# Nanobody mutations at a helical site on a DUF4160 protein

This site on a bacterial DUF4160 domain-containing protein poses a problem of mixed chemistry. Alanines and isoleucines lie among charged and polar side chains on a largely helical surface, so a binder has to cover nonpolar atoms while leaving polar groups with a partner or with access to water.

Target sequence: MPQVFKIGSYWVYFWANENEPLEPIHVHVAQGAPSANATKIWITRAGKCYLSNNNSQIPPRVLRNIMAIIEARSAEVVAKWTSFFGEAHYFC

Starting nanobody (VHH): QLQLVESGGGLVQAGGSLRLSCTASGSIAWMGWFRQGPGKEREFVAVILWSDGTTYYVDSVKGRFTISRDNAKNTLYLQMNSLKSEDTAVYYCAATSLYDGSKKYWGKGTRVTVSS

Co-folded model of the target and the binder:
Amino acid sequence: MPQVFKIGSYWVYFWANENEPLEPIHVHVAQGAPSANATKIWITRAGKCYLSNNNSQIPPRVLRNIMAIIEARSAEVVAKWTSFFGEAHYFC
Amino acid sequence: QLQLVESGGGLVQAGGSLRLSCTASGSIAWMGWFRQGPGKEREFVAVILWSDGTTYYVDSVKGRFTISRDNAKNTLYLQMNSLKSEDTAVYYCAATSLYDGSKKYWGKGTRVTVSS
Repeated sequence: MPQVFKIGSYWVYFWANENEPLEPIHVHVAQGAPSANATKIWITRAGKCYLSNNNSQIPPRVLRNIMAIIEARSAEVVAKWTSFFGEAHYFC
Repeated sequence: QLQLVESGGGLVQAGGSLRLSCTASGSIAWMGWFRQGPGKEREFVAVILWSDGTTYYVDSVKGRFTISRDNAKNTLYLQMNSLKSEDTAVYYCAATSLYDGSKKYWGKGTRVTVSS
């Protein structure tokens, strides 16, 4: 499981098995251990966050802050994803 | 459209301090600092969310750098203390507009050189 960076107690990461077939670039956000119910966020072509779901029920103010930080660091997400999978496709 | 103008860079000895400033023209969602050292890729340093002042730092600068803002002057600051040679870089101000969030805006950069 590639970890991209940490925001407070939250990890920003993606699963290594995203290449069968390769989904559009996204990250999961979880507090503590990785979870099947982690919040999922697409990274857009413009380097913005598009919320897929908030299944882990991150409080709205915290989620807004996390998404803004991911946007600021979106180049790191793209670089790590592309290094790992060789390419990136965008949901939007 | 945002325009960003940095200032405050210079030459300083290790252990010293510098304060960077960045003035923005327009409405901001967040502003932050990035840096690019010799032969390295641009890296994230710190960000502040304009709506509530929430800050976030890369681990390598925590406890040494403080990001802050002045809403009235639409100005971002970076107070850099306990400077190390690895802090040598061109520091860039970056922002996203509150009303045109389709792209990120960058300043020209300001050079910081930390001598040993």

All structures and binding effects described here are computed, and none has been measured. Residues are numbered sequentially along each chain, without an antibody numbering scheme. Each step makes one mutation in the incumbent, the best binder so far, and is compared with it.

## Binder positions 56 and 54

Step 1 changes Y to Q at position 56. The tyrosine hydrogen-bonds to the target's K6 backbone and to R73, and rests against I7, I69 and R73. The modelled interaction gets stronger, and the variant becomes the incumbent. Glutamine keeps these contacts, while binder D52 gains a hydrogen bond to target N65. The slimmer side chain may let the neighboring loop settle more favorably.

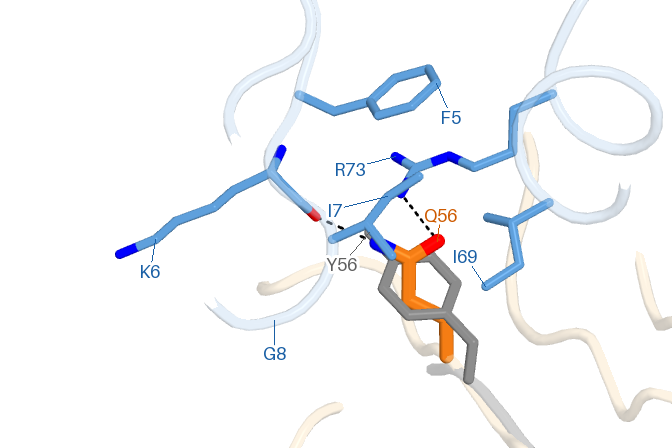
Y to Q at position 56, with the old side chain in gray, the new one in orange, and target F5, K6, I7, G8, I69 and R73 in blue. Here and below, any dashes link polar atoms that lie close in one sampled model; only those that persist from model to model count as bonds in the text.

Step 2 tries T to I at position 54, where threonine hydrogen-bonds to target N65. The mutation is predicted to be neutral and is not kept. Isoleucine lies against N65 without that bond, and binder D52 gains a salt bridge to target R61, so the gains may offset the loss.

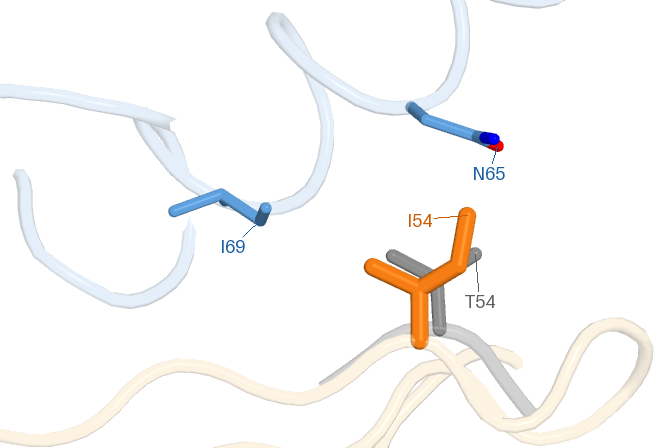
T to I at position 54, beside target N65 and I69.

In step 3, Q to I at position 56 replaces the amide that bonds to the target's K6 backbone and R73. The variant scores far below the incumbent, and the calculation cannot place it reliably. A likely reason is that an isoleucine side chain cannot supply those hydrogen bonds.

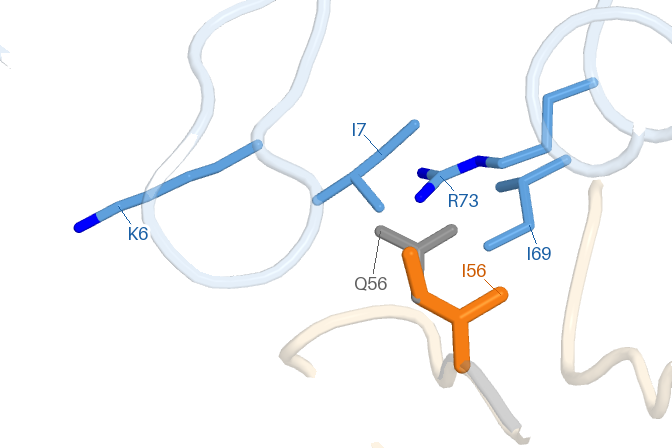
Q to I at position 56, overlaid on the incumbent's pose with target K6, I7, I69 and R73.

## The edge at target K48 and E71

Step 4 changes T to D at position 96, which only grazes target E71. The two designs score about level, and T96 stays. Aspartate forms a salt bridge with target K48 but also sits near the negative E71, so attraction and repulsion plausibly cancel.

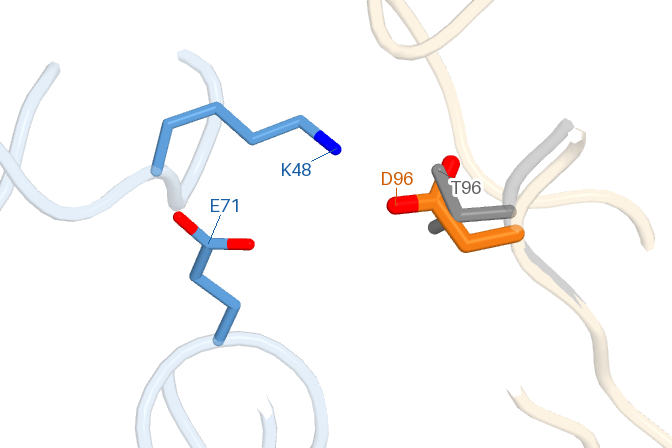
T to D at position 96, near target K48 and E71.

## The target helix from N65 to A72

Binder L49 lies against target N65, A68 and I69. Step 5, L to Y at position 49, is predicted to be strongly deleterious. No dependable complex emerges, perhaps because the aromatic ring needs more room than the helix face allows.

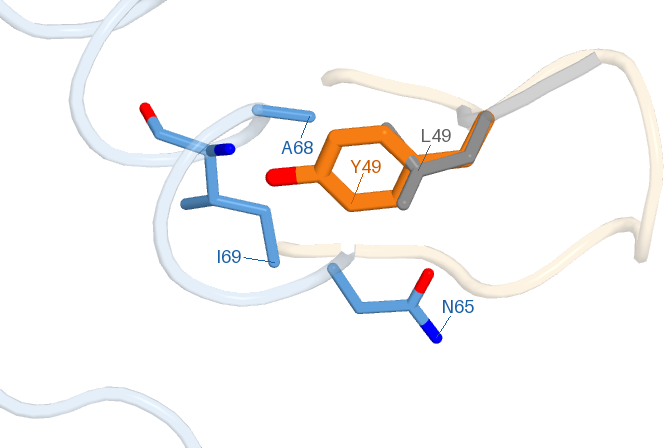
L to Y at position 49, overlaid on the incumbent's pose with target N65, A68 and I69.

Step 6 alters the same contact with L to P at position 49. The calculation heavily disfavors it and leaves the binding geometry uncertain. Proline probably lacks the reach of leucine and may also distort the binder's backbone.

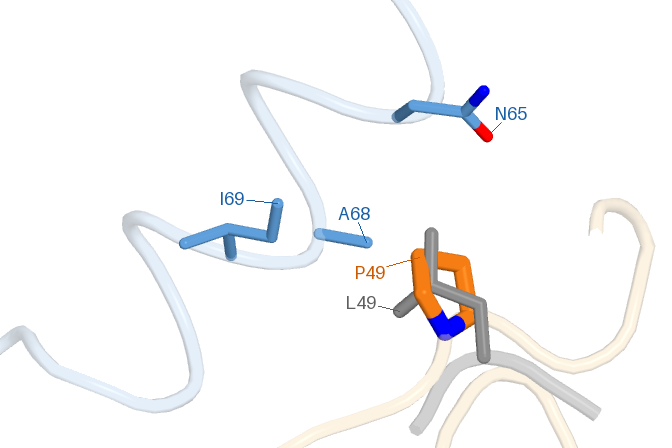
L to P at position 49, with target N65, A68 and I69.

Step 7 makes the mutation L to H at position 49, again opposite target N65, A68 and I69. The variant is far inferior by the score and has no trustworthy placement. A flat, polar ring seems a poor substitute for a branched hydrocarbon here.

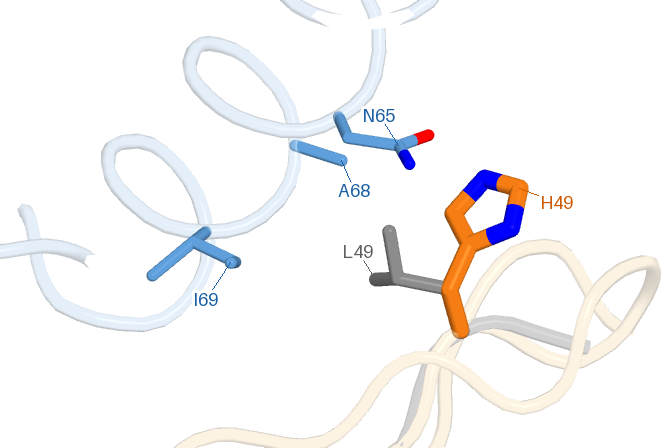
L to H at position 49, superimposed on the incumbent's pose beside target N65, A68 and I69.

Step 8 changes W to H at position 30, where tryptophan covers target A72. The modelled interaction gets much weaker, and the bound arrangement is unresolved. Histidine presumably offers too little nonpolar surface to cover the alanine. The incumbent still differs from the start only by Q56.

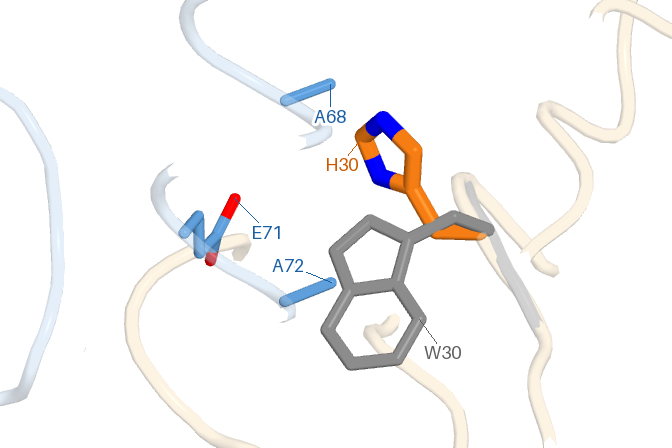
W to H at position 30, overlaid on the incumbent's pose with target A68, E71 and A72.

## The polar rim and nearby binder loops

Step 9 makes the mutation K to R at position 103, where lysine has no persistent contact with the target. The variant scores above the incumbent and replaces it. Arginine has no lasting contact either, so the contacts do not explain the gain.

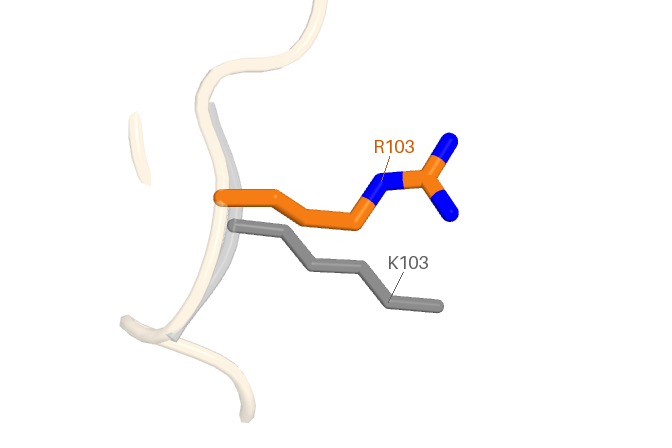
K to R at position 103, with no target residue near enough to draw.

Step 10, T to R at position 54, removes the hydroxyl that bonds to target N65. The calculation strongly disfavors the change, and T54 stays. Arginine only brushes N65, and binder L49 loses contact with target I69. Since isoleucine is tolerated, the missing bond alone is an unlikely cause. Arginine's length, or its charge near target R61 and R64, is more plausible.

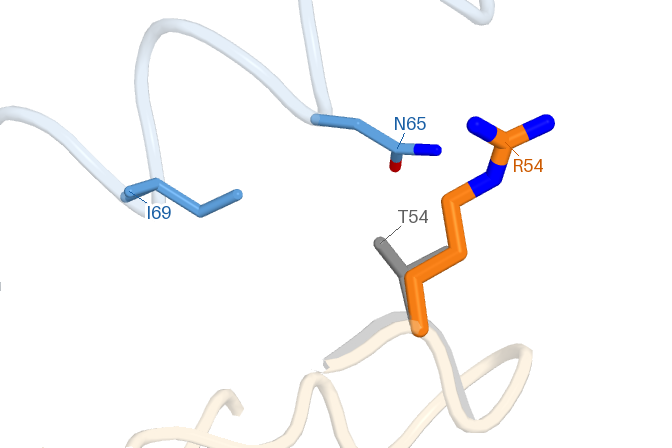
T to R at position 54, beside target N65 and I69.

Step 11 changes S to D at position 51, where serine has no regular partner on the target. The mutation is predicted to be beneficial and is carried forward. Aspartate forms a salt bridge with target R64. Unlike the bridge from position 96, this one comes with no evident like-charge neighbor on the target, which may explain the difference.

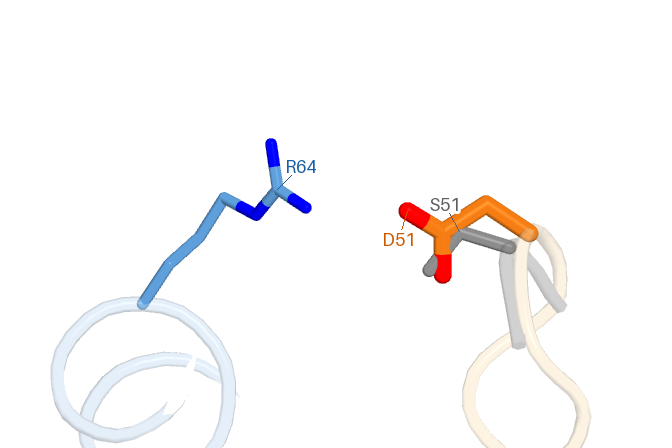
S to D at position 51, with target R64.

Step 12 tries G to V at position 101, whose backbone hydrogen-bonds to target K48. The variant is inferior by the score and is set aside. The bond persists, so the contacts give no explanation, although valine may strain a loop shape that suits glycine.

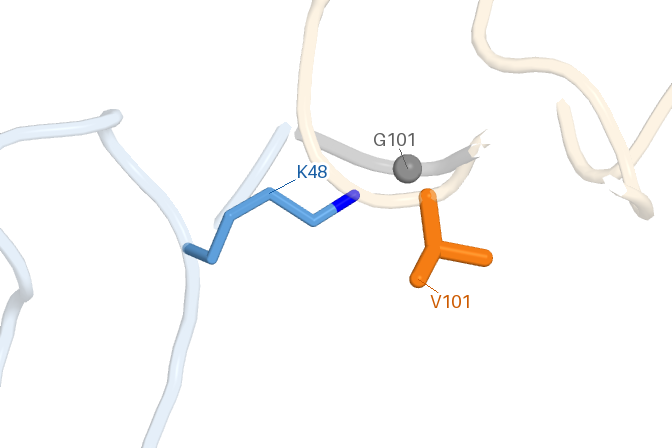
G to V at position 101, with target K48.

## The target helix and the adjoining strand

In the incumbent, binder Q56 bonds to the target's K6 backbone and R73, and also leans on R73. Step 13, Q to L at position 56, makes the modelled interaction much weaker and yields no reliable complex. Leucine, like isoleucine, probably leaves those polar groups without a partner.

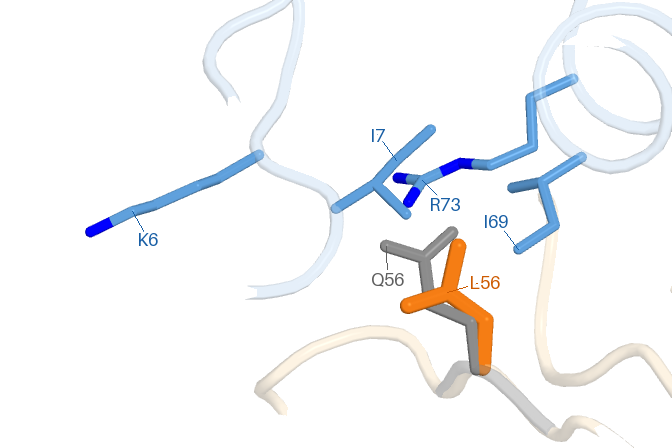
Q to L at position 56, overlaid on the incumbent's pose with target K6, I7, I69 and R73.

Step 14 changes L to F at position 49, the residue seated on target N65, A68 and I69. The variant scores far below the incumbent and cannot be positioned with confidence. Phenylalanine is nonpolar too, which suggests that shape matters as well as hydrophobicity.

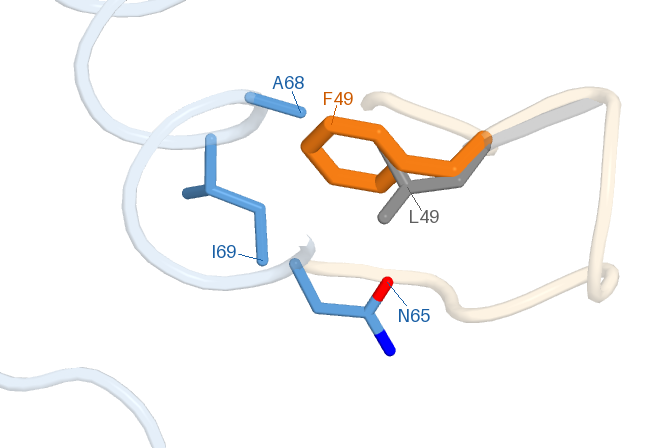
L to F at position 49, superimposed on the incumbent's pose beside target N65, A68 and I69.

Step 15 is W to K at position 30, where the ring now touches target E71 as well as A72. The mutation is predicted to be highly deleterious, with no well-defined binding mode. Lysine could in principle pair with E71, but its thin, charged side chain apparently cannot replace the broad ring.

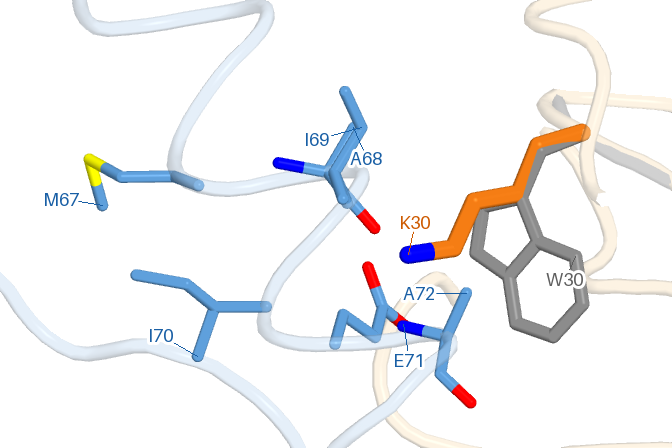
W to K at position 30, overlaid on the incumbent's pose with target M67 through A72.

Step 16, Q to Y at position 56, puts the starting residue back in place of the amide bonded to target K6 and R73. The modelled interaction gets weaker, so Q56 stays. Tyrosine keeps those bonds and touches target I7 and I69. Binder W30 gains contact with target A68, and binder F34 and F44 with target A72. However, binder L49 loses target I69, and binder D52 loses its bond to target N65. The ring seems to shift the binder at a cost that the added contacts do not repay.

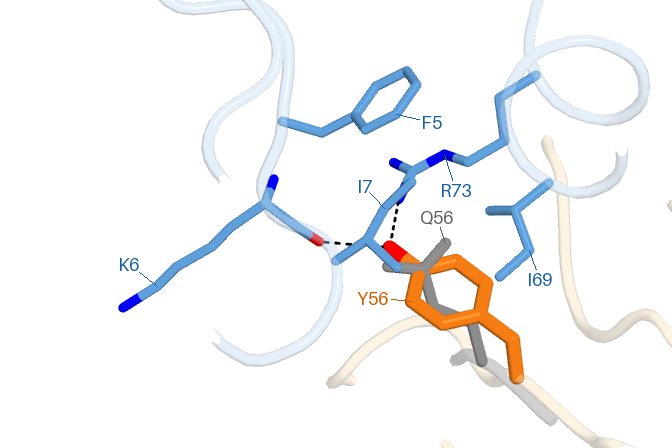
Q to Y at position 56, among target F5, K6, I7, I69 and R73.

Step 17 changes L to E at position 49, where leucine meets target N65, A68 and I69. The variant is far inferior by the score, and its placement is uncertain. Burying a carboxylate against alanine and isoleucine is likely to be costly.

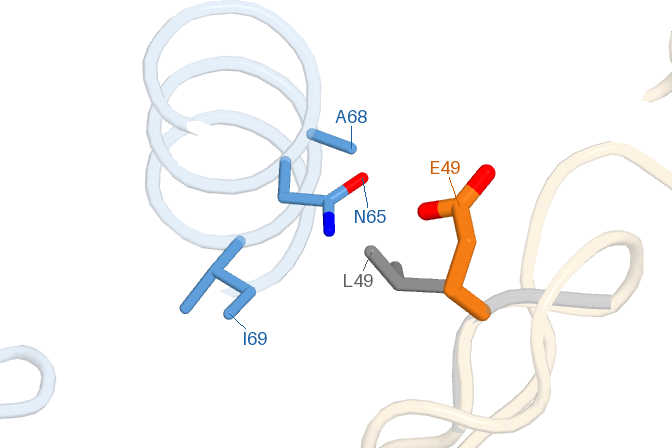
L to E at position 49, overlaid on the incumbent's pose with target N65, A68 and I69.

Step 18 presents that patch with an amide, through L to N at position 49. The calculation strongly disfavors it and finds no convincing arrangement, so L49 stays. Asparagine branches much as leucine does, which points to polarity as the probable cause.

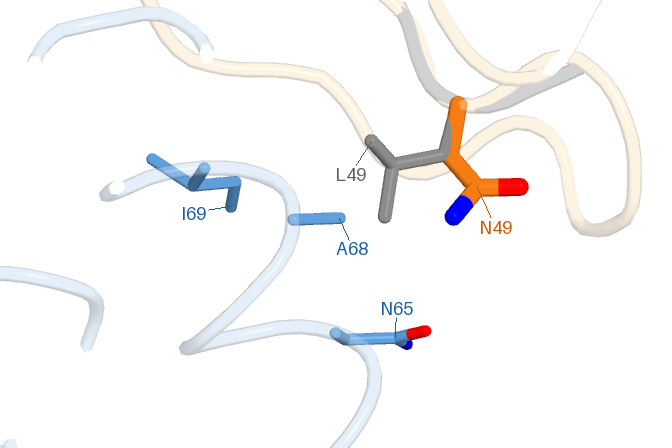
L to N at position 49, superimposed on the incumbent's pose beside target N65, A68 and I69.

## The whole interface

The best design is the incumbent from step 11, which carries Y to Q at position 56, K to R at position 103 and S to D at position 51. It scores far above the start, and its interface is predicted with moderate confidence.

Final sequence: QLQLVESGGGLVQAGGSLRLSCTASGSIAWMGWFRQGPGKEREFVAVILWDDGTTQYVDSVKGRFTISRDNAKNTLYLQMNSLKSEDTAVYYCAATSLYDGSRKYWGKGTRVTVSS

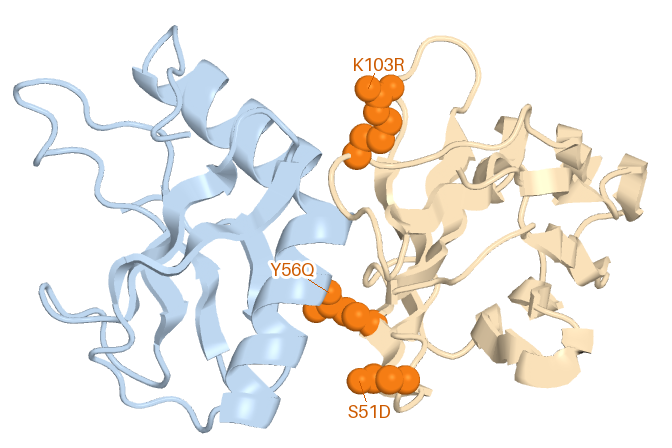
The final complex, with the target in pale blue, the binder in pale orange, and side chains that differ from the start as orange spheres.

The predictions favor a closely fitted nonpolar center. Binder L49 covers target N65, A68 and I69, and the broad ring of binder W30 covers target E71 and A72. Binder F44 and V47 meet target R73 and A72 respectively, and binder K104 bonds to the target's E71 backbone and S74, although no step tests these positions.

Around that center, the calculation prefers polar partners. Position 56 calls for a side chain that hydrogen-bonds to the target's K6 backbone and R73, with glutamine ahead of tyrosine. Acidic binder residues D51 and D52 pair with target R64 and R61. Position 54 accepts threonine or isoleucine, glycine is preferred to valine at 101, and arginine is favored at 103 for no evident reason.

The changes to avoid, by these predictions, are rings or polar groups at 49, smaller polar or charged residues at 30, purely aliphatic side chains at 56, and arginine at 54. An added salt bridge is expected to bring little when, as at position 96, it also places like charges together.